# A two-helix minibinder against a polyketide cyclase/dehydrase

The starting design is a 76-residue minibinder that lays two helices against its target, a polyketide cyclase/dehydrase.

Target sequence: MATVTLSESRAVPIPVEEAFDRVLAHPLPSVFRRRRLAIPPIRDVRHQDGEWGSVGQTRTIVLADGGTMRETLTSNDRPHAFGYTISEVRGPMKPLVASADGRWTFEPAGTGTRITWTWVLTPTAAGRVAMPAFGAMWRGYARQALEEVEAILLGD

Starting design: ESLREQLAEFLYARSNFRGHYRAFQRAREERERRGATPEEEEDDEEVERQARLMMRALRRIIRGLRRAIRREERAR

In silico complex, binder last:
Amino acid sequence: MATVTLSESRAVPIPVEEAFDRVLAHPLPSVFRRRRLAIPPIRDVRHQDGEWGSVGQTRTIVLADGGTMRETLTSNDRPHAFGYTISEVRGPMKPLVASADGRWTFEPAGTGTRITWTWVLTPTAAGRVAMPAFGAMWRGYARQALEEVEAILLGD
Amino acid sequence: ESLREQLAEFLYARSNFRGHYRAFQRAREERERRGATPEEEEDDEEVERQARLMMRALRRIIRGLRRAIRREERAR
Repeated sequence: MATVTLSESRAVPIPVEEAFDRVLAHPLPSVFRRRRLAIPPIRDVRHQDGEWGSVGQTRTIVLADGGTMRETLTSNDRPHAFGYTISEVRGPMKPLVASADGRWTFEPAGTGTRITWTWVLTPTAAGRVAMPAFGAMWRGYARQALEEVEAILLGD
Repeated sequence: ESLREQLAEFLYARSNFRGHYRAFQRAREERERRGATPEEEEDDEEVERQARLMMRALRRIIRGLRRAIRREERAR
């Protein structure tokens, strides 16, 4: 049960319920459009049946370098948090990452919201050696994604 | 998953990482030609450090896997 916890936050001037609903529903390629070294943008999402938000839903994340991951929505505590798992990792990240549990939280911050994205990552046995470097890259990637989220929410 | 399969996967990961690191270096050279801002240079230095850490980790993993494979073959 060796895991690595990675987290990044950003405060936005948007009320909590609005921030939650818009982030949960927004197309992933728009949020994850910027690369950080070996962590690719999301190119596409496939096999999503209906609007995203029901616990137990799954979808396939297609990464820009051809890898894929399966996402399963595991919790929806509107408007405070939602969680998901990442499994069946294929492509260049496969030898590093066995799985991840992701969580987005939305906490009041003045009249706005502090949005936090967290991964609890289960590395592969050999991949553990790379986790300090992978974690630093992931934090940069997450900061980029949160910048995109703010731009989306502000109508940019 | 066998040690040889793991080695193949890490060799692929290293090749992929090298490609993205080269692309980053080209982009950084372009920013430097046009006069990178202090913010861009700070981020570029961080990315460079991250890349070097990852390359070192991948070399260590691959070397360890090759060593383990040799031990397994001698034990047969």

On helix 1, the binder's F10 rests against target P95, L96 and A126, its F17 meets target L37, A38 and M137, and its H20 hydrogen-bonds to target R35. Just upstream, binder E1 and E9 pair with target K94. Helix 2 reaches target R36 through D43 and Q50, then runs along the target's V129 to M137 stretch, with binder M54 in the middle.

All structures and outcomes here come from a structural model, so they are plausible predictions that no experiment has checked. Each trial makes one or more swaps in the binder and is compared with the incumbent, the best design so far.

## Facing the target's R35 to A38 loop and its neighbours

Trial 1 combines A13E, Y21E and V47D, and is predicted to bind far worse. The model cannot place this variant reliably. Binder A13 had grazed target P92 and P95, while Y21 skimmed target L37 and V47 lay against it. Putting carboxylates beside these nonpolar groups is probably costly, though no one swap can be blamed.

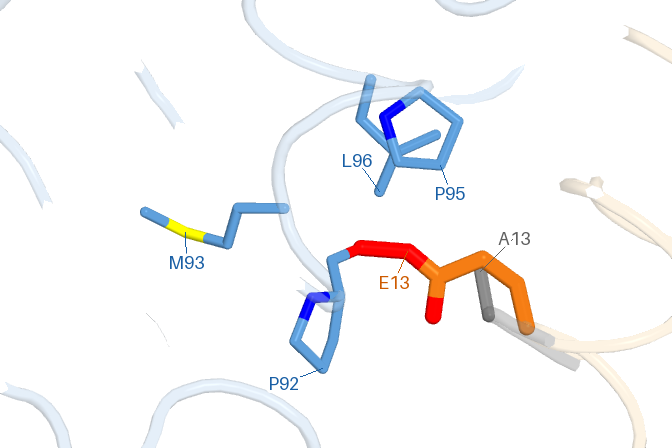
A13E beside target P92, M93, P95 and L96, with the old side chain gray, the new one orange and the target's residues blue. Only one of the repeated predictions is pictured each time, with dashes for its possible hydrogen bonds; the discussion ignores those that don't recur across predictions.

Trial 2, H20E, is predicted to strengthen binding. Glutamate keeps histidine's contact with target R35 and L37, and turns the hydrogen bond to R35 into a salt bridge. A full negative charge likely suits the arginine better than a mostly neutral ring does. This variant becomes the incumbent.

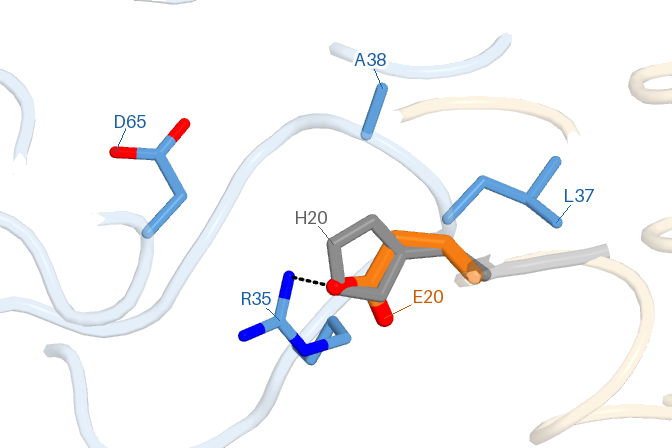
H20E with target R35, L37, A38 and D65.

Trial 3 makes E1D, E20D and M54Q, and comes out far behind in the prediction, with no dependable placement. The shorter aspartates may struggle to reach target K94 and R35. Glutamine also brings a polar amide to where methionine covered target A130, A133, F134 and M137. Any of these could contribute.

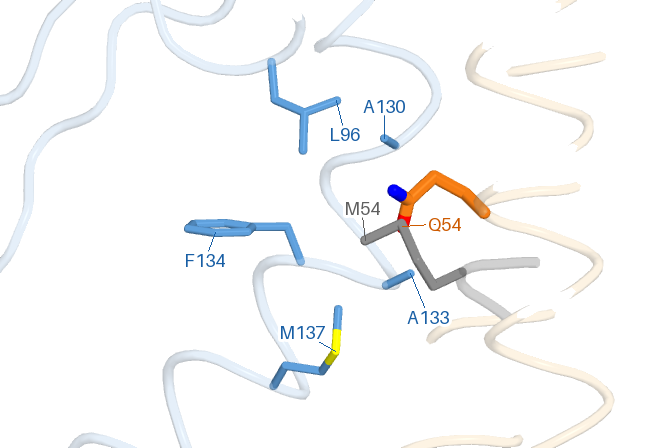
M54Q among target L96, A130, A133, F134 and M137.

With A13L, N16V and Q50E, trial 4 is predicted to bind better. Leucine sits against target P92, P95 and L96, where alanine only brushed the prolines, and valine keeps asparagine's contact with P92. E50 exchanges hydrogen bonds to target R36 and the A136 backbone for a salt bridge to R36, still lying against A136 and M137. Fuller nonpolar contact and charge pairing are both plausible gains, but cannot be separated. All three swaps join E20 in the incumbent.

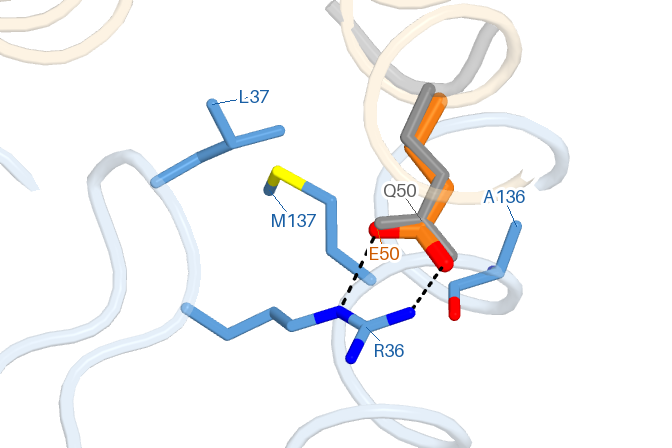
Q50E with target R36, L37, A136 and M137.

## Around target P95 and the edges of the interface

Trial 5 brings F10Y, D43H and L53M, and leaves predicted binding about the same. Tyrosine keeps the ring's contacts and adds hydrogen bonds to the backbone of target P95 and G127, while methionine reaches target P132 as well as A133. However, H43 gives up the salt bridge to target R36, and binder E1 loses its own to target K94. Gains and losses may cancel, or all may be small.

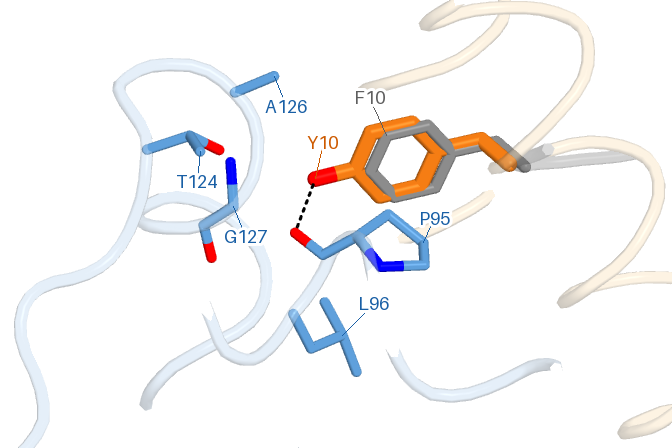
F10Y with target P95, L96, T124, A126 and G127.

In trial 6, A8G, F10Y and D43H come out level in the prediction. Binder position 8 has no lasting target contact with either residue. Y10 makes the same backbone hydrogen bonds and another to target T124, while H43 only grazes target R36 and Q144.

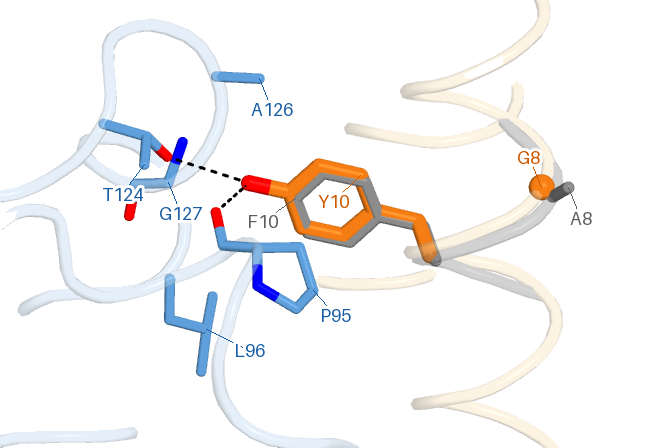
F10Y and A8G, shown with target P95, L96, T124, A126 and G127.

Trial 7 tests F10Y alone, and predicted binding is essentially unchanged. The hydroxyl again bonds to target P95, G127 and T124, but the ring loses contact with L96. The new bonds may do little more than replace those the same groups make with water. The incumbent keeps F10.

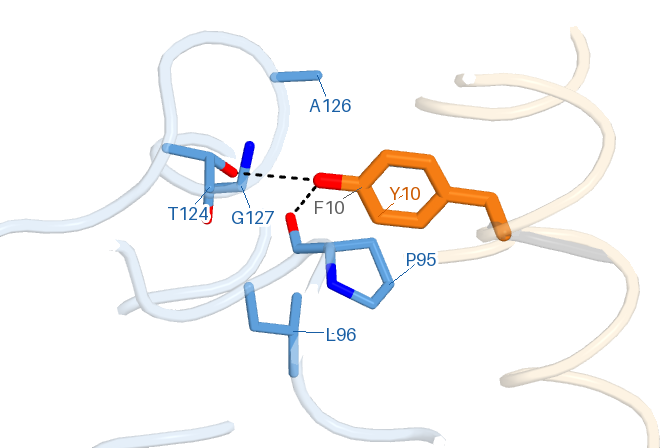
F10Y beside target P95, L96, T124, A126 and G127.

Y21M, in trial 8, is predicted to bind about as well as the incumbent. Both side chains merely skim target L37, which suggests that neither contributes much.

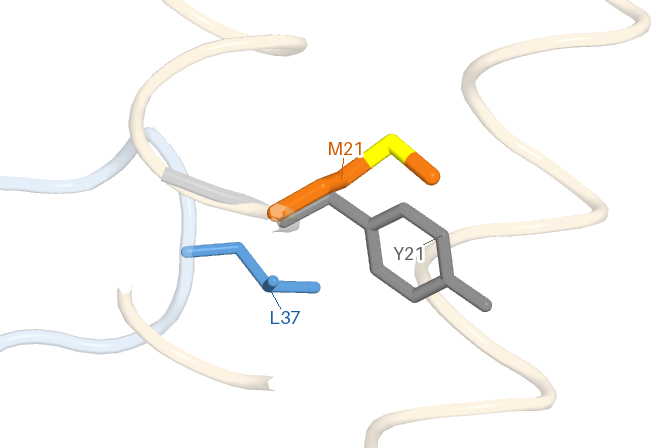
Y21M next to target L37.

## Target R36 and the binder's far end

Trial 9 applies L13A, E20H and E50Q, and is predicted to weaken binding. It restores the starting sequence except for V16. Alanine loses target L96 and only brushes the prolines, while H20 and Q50 return to hydrogen bonds in place of salt bridges with target R35 and R36. Elsewhere, binder F17 loses target M137, and binder D43 and V47 lose R36. The reverted residues evidently matter as a group, and V16 cannot stand in for them.

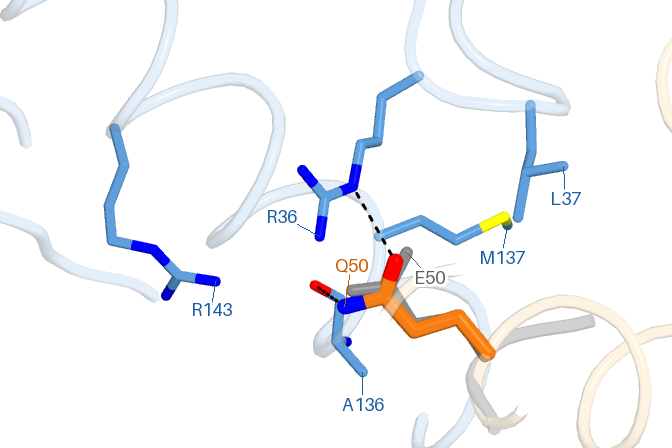
E50Q with target R36, L37, A136, M137 and R143.

Trial 10, with E20D, E46L and E50K, is predicted to bind far worse, and the model finds no convincing complex. In the incumbent, E20 pairs with target R35, E46 with target R36 and R143, and E50 with R36. Shortening one acid, removing another and reversing the charge of the third probably dismantles this network.

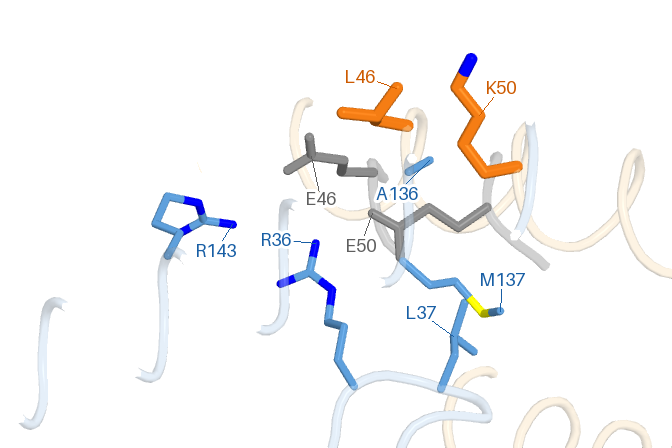
E50K and E46L with target R36, L37, A136, M137 and R143.

Trial 11, R76Q, makes no appreciable difference to predicted binding. Neither residue holds a contact with the target from this position at the binder's C-terminus.

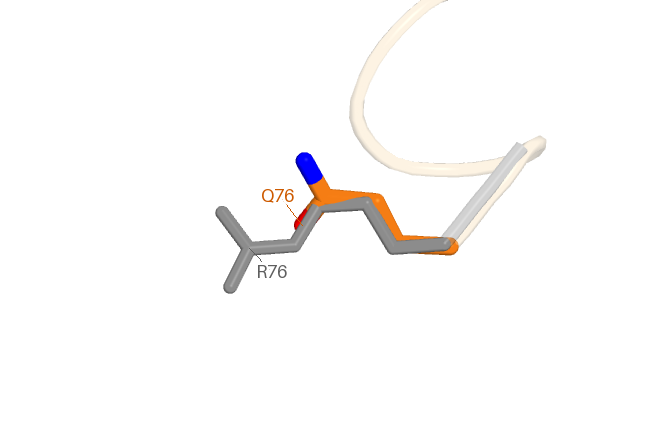
R76Q, with no target residue close enough to be drawn.

In trial 12, E50R alone comes out far behind in the prediction, without a trustworthy binding arrangement. Glutamate had paired with target R36 while fitting against A136 and M137. Arginine likely repels R36, and its bulk may also crowd the site. Since neutral glutamine allowed a complex here, the damage seems to go beyond losing a salt bridge.

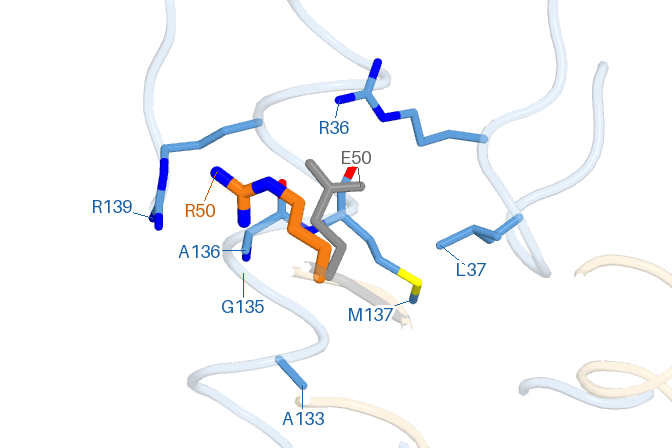
E50R laid onto the earlier design's pose, with target R36, L37, A133, G135, A136, M137 and R139.

D43N, in trial 13, leaves predicted binding about where it was. The salt bridge to target R36 becomes a hydrogen bond. Binder E46 and E50 may already give that arginine enough negative charge.

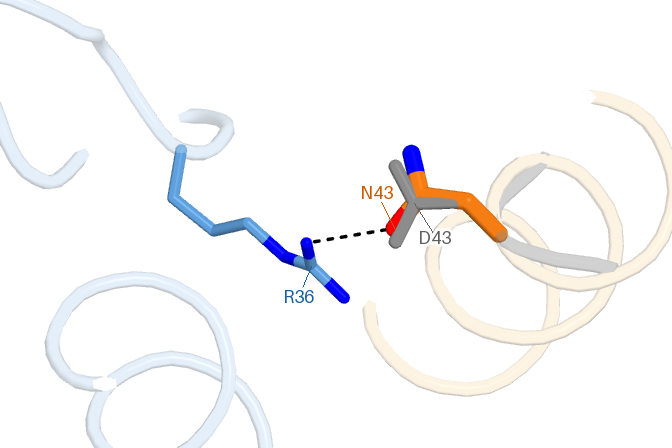
D43N beside target R36.

## Along the target helix around A133

Trial 14 isolates L53M, which ties with the incumbent in the prediction. Methionine adds target P132 to leucine's contact with A133, and the contacts do not explain why this earns nothing.

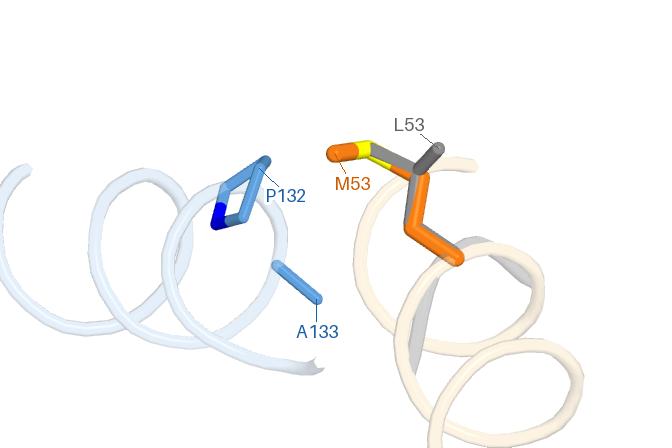
L53M with target P132 and A133.

Trial 15 joins F17L, L53Q and M54I, and is predicted to bind about equally well. L17 keeps target L37 and A38 but loses M137, and Q53 still rests on target A133. I54 holds target A133 and M137 while giving up A130 and F134. This surface appears to tolerate smaller side chains at binder positions 17 and 54, at least when they stay hydrophobic.

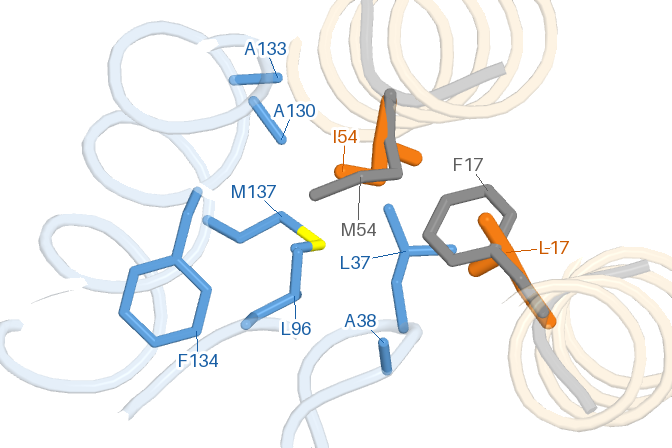
M54I and F17L with target L37, A38, L96, A130, A133, F134 and M137.

## The binder's position 8 and the helix 2 face at R36

Trial 16 makes D43H by itself, with no real change in predicted binding. Histidine drops the salt bridge and makes only glancing contact with target R36 and Q144. As with asparagine, the charge at binder position 43 looks dispensable.

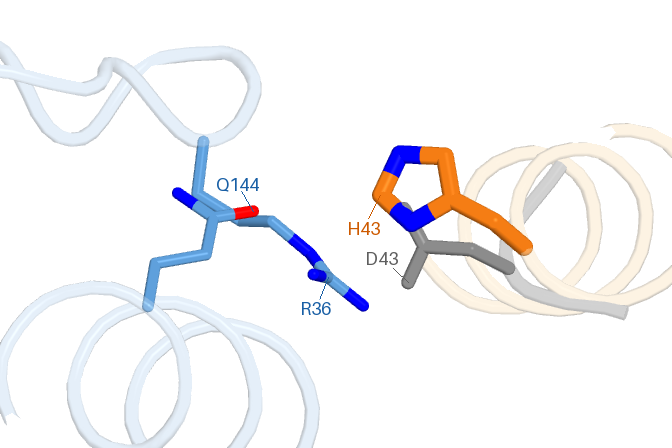
D43H with target R36 and Q144.

For A8G alone, trial 17 also predicts unchanged binding. Neither residue engages the target, and glycine's usual cost to a helix does not show in the result.

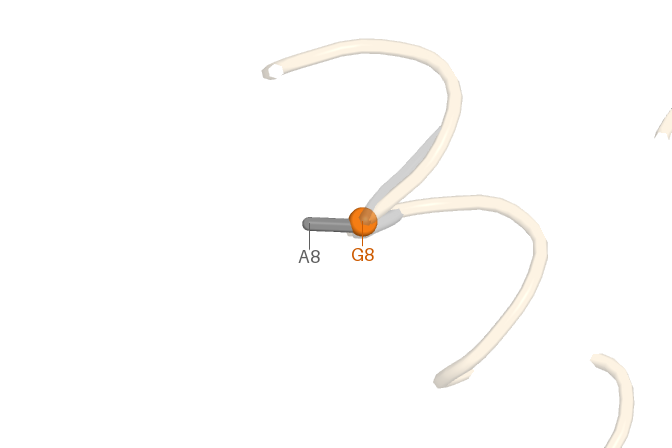
A8G, with no target residue near enough to be shown.

Trial 18 combines D43Q, V47M and E50L, and is predicted to bind worse. M47 keeps valine's contacts with target R36 and L37, but Q43 leaves the interface. L50 loses both the R36 salt bridge and target M137, retaining only A136, and binder F17 also loses M137. Given the earlier tolerance at position 43, E50L is the likeliest cause, though it is not tested alone.

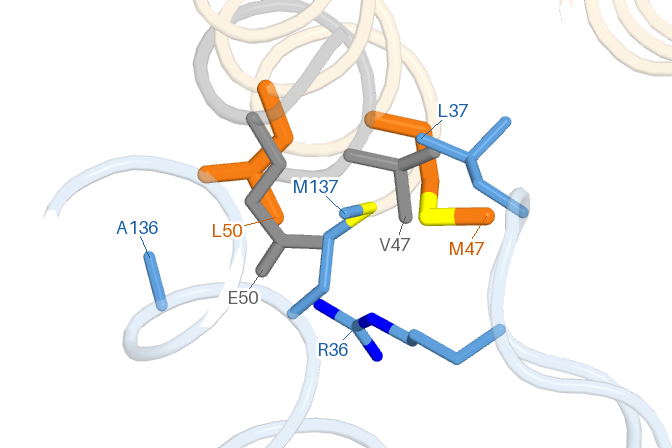
E50L and V47M with target R36, L37, A136 and M137.

## What the target wants

The best design is the incumbent from trial 4, carrying A13L, N16V, H20E and Q50E. It is predicted to bind better than the start, and its interface is modelled with confidence.

Final design: ESLREQLAEFLYLRSVFRGEYRAFQRAREERERRGATPEEEEDDEEVEREARLMMRALRRIIRGLRRAIRREERAR

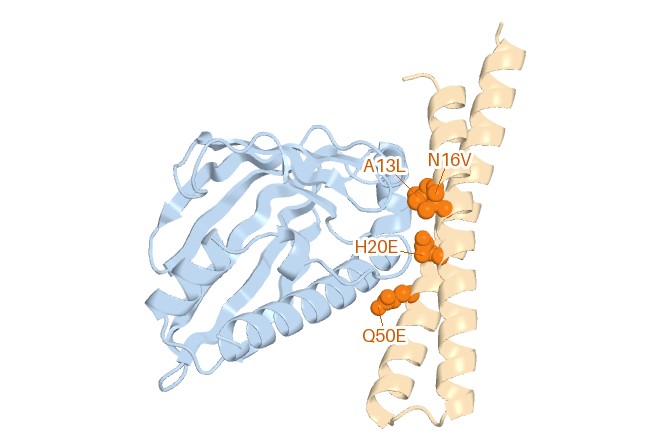
The whole final complex, with the target pale blue, the binder pale orange and the side chains that differ from the start as orange spheres.

The predictions favor glutamates facing the target's arginines. The clearest evidence is at binder position 20, opposite target R35, and position 50, opposite R36. Binder E46 also pairs with target R36 and R143, and binder E1 and E9 with target K94, although none is tested alone.

Around these charges, the predictions favor hydrophobic contact. That means an aromatic ring at binder position 10 and leucine at 13 over target P95 and L96, nonpolar side chains at 17 and 47 against target L37, and methionine or isoleucine at 54 against target A133 and M137. Binder positions 8, 21, 43, 53 and 76 accept the modest alternatives tried, without gain.

Above all, avoid a positive charge at binder position 50. Acids at 13, 21 and 47, aspartate at 20, leucine at 50 and glutamine at 54 also deserve caution, though each appears only in combinations predicted to weaken binding.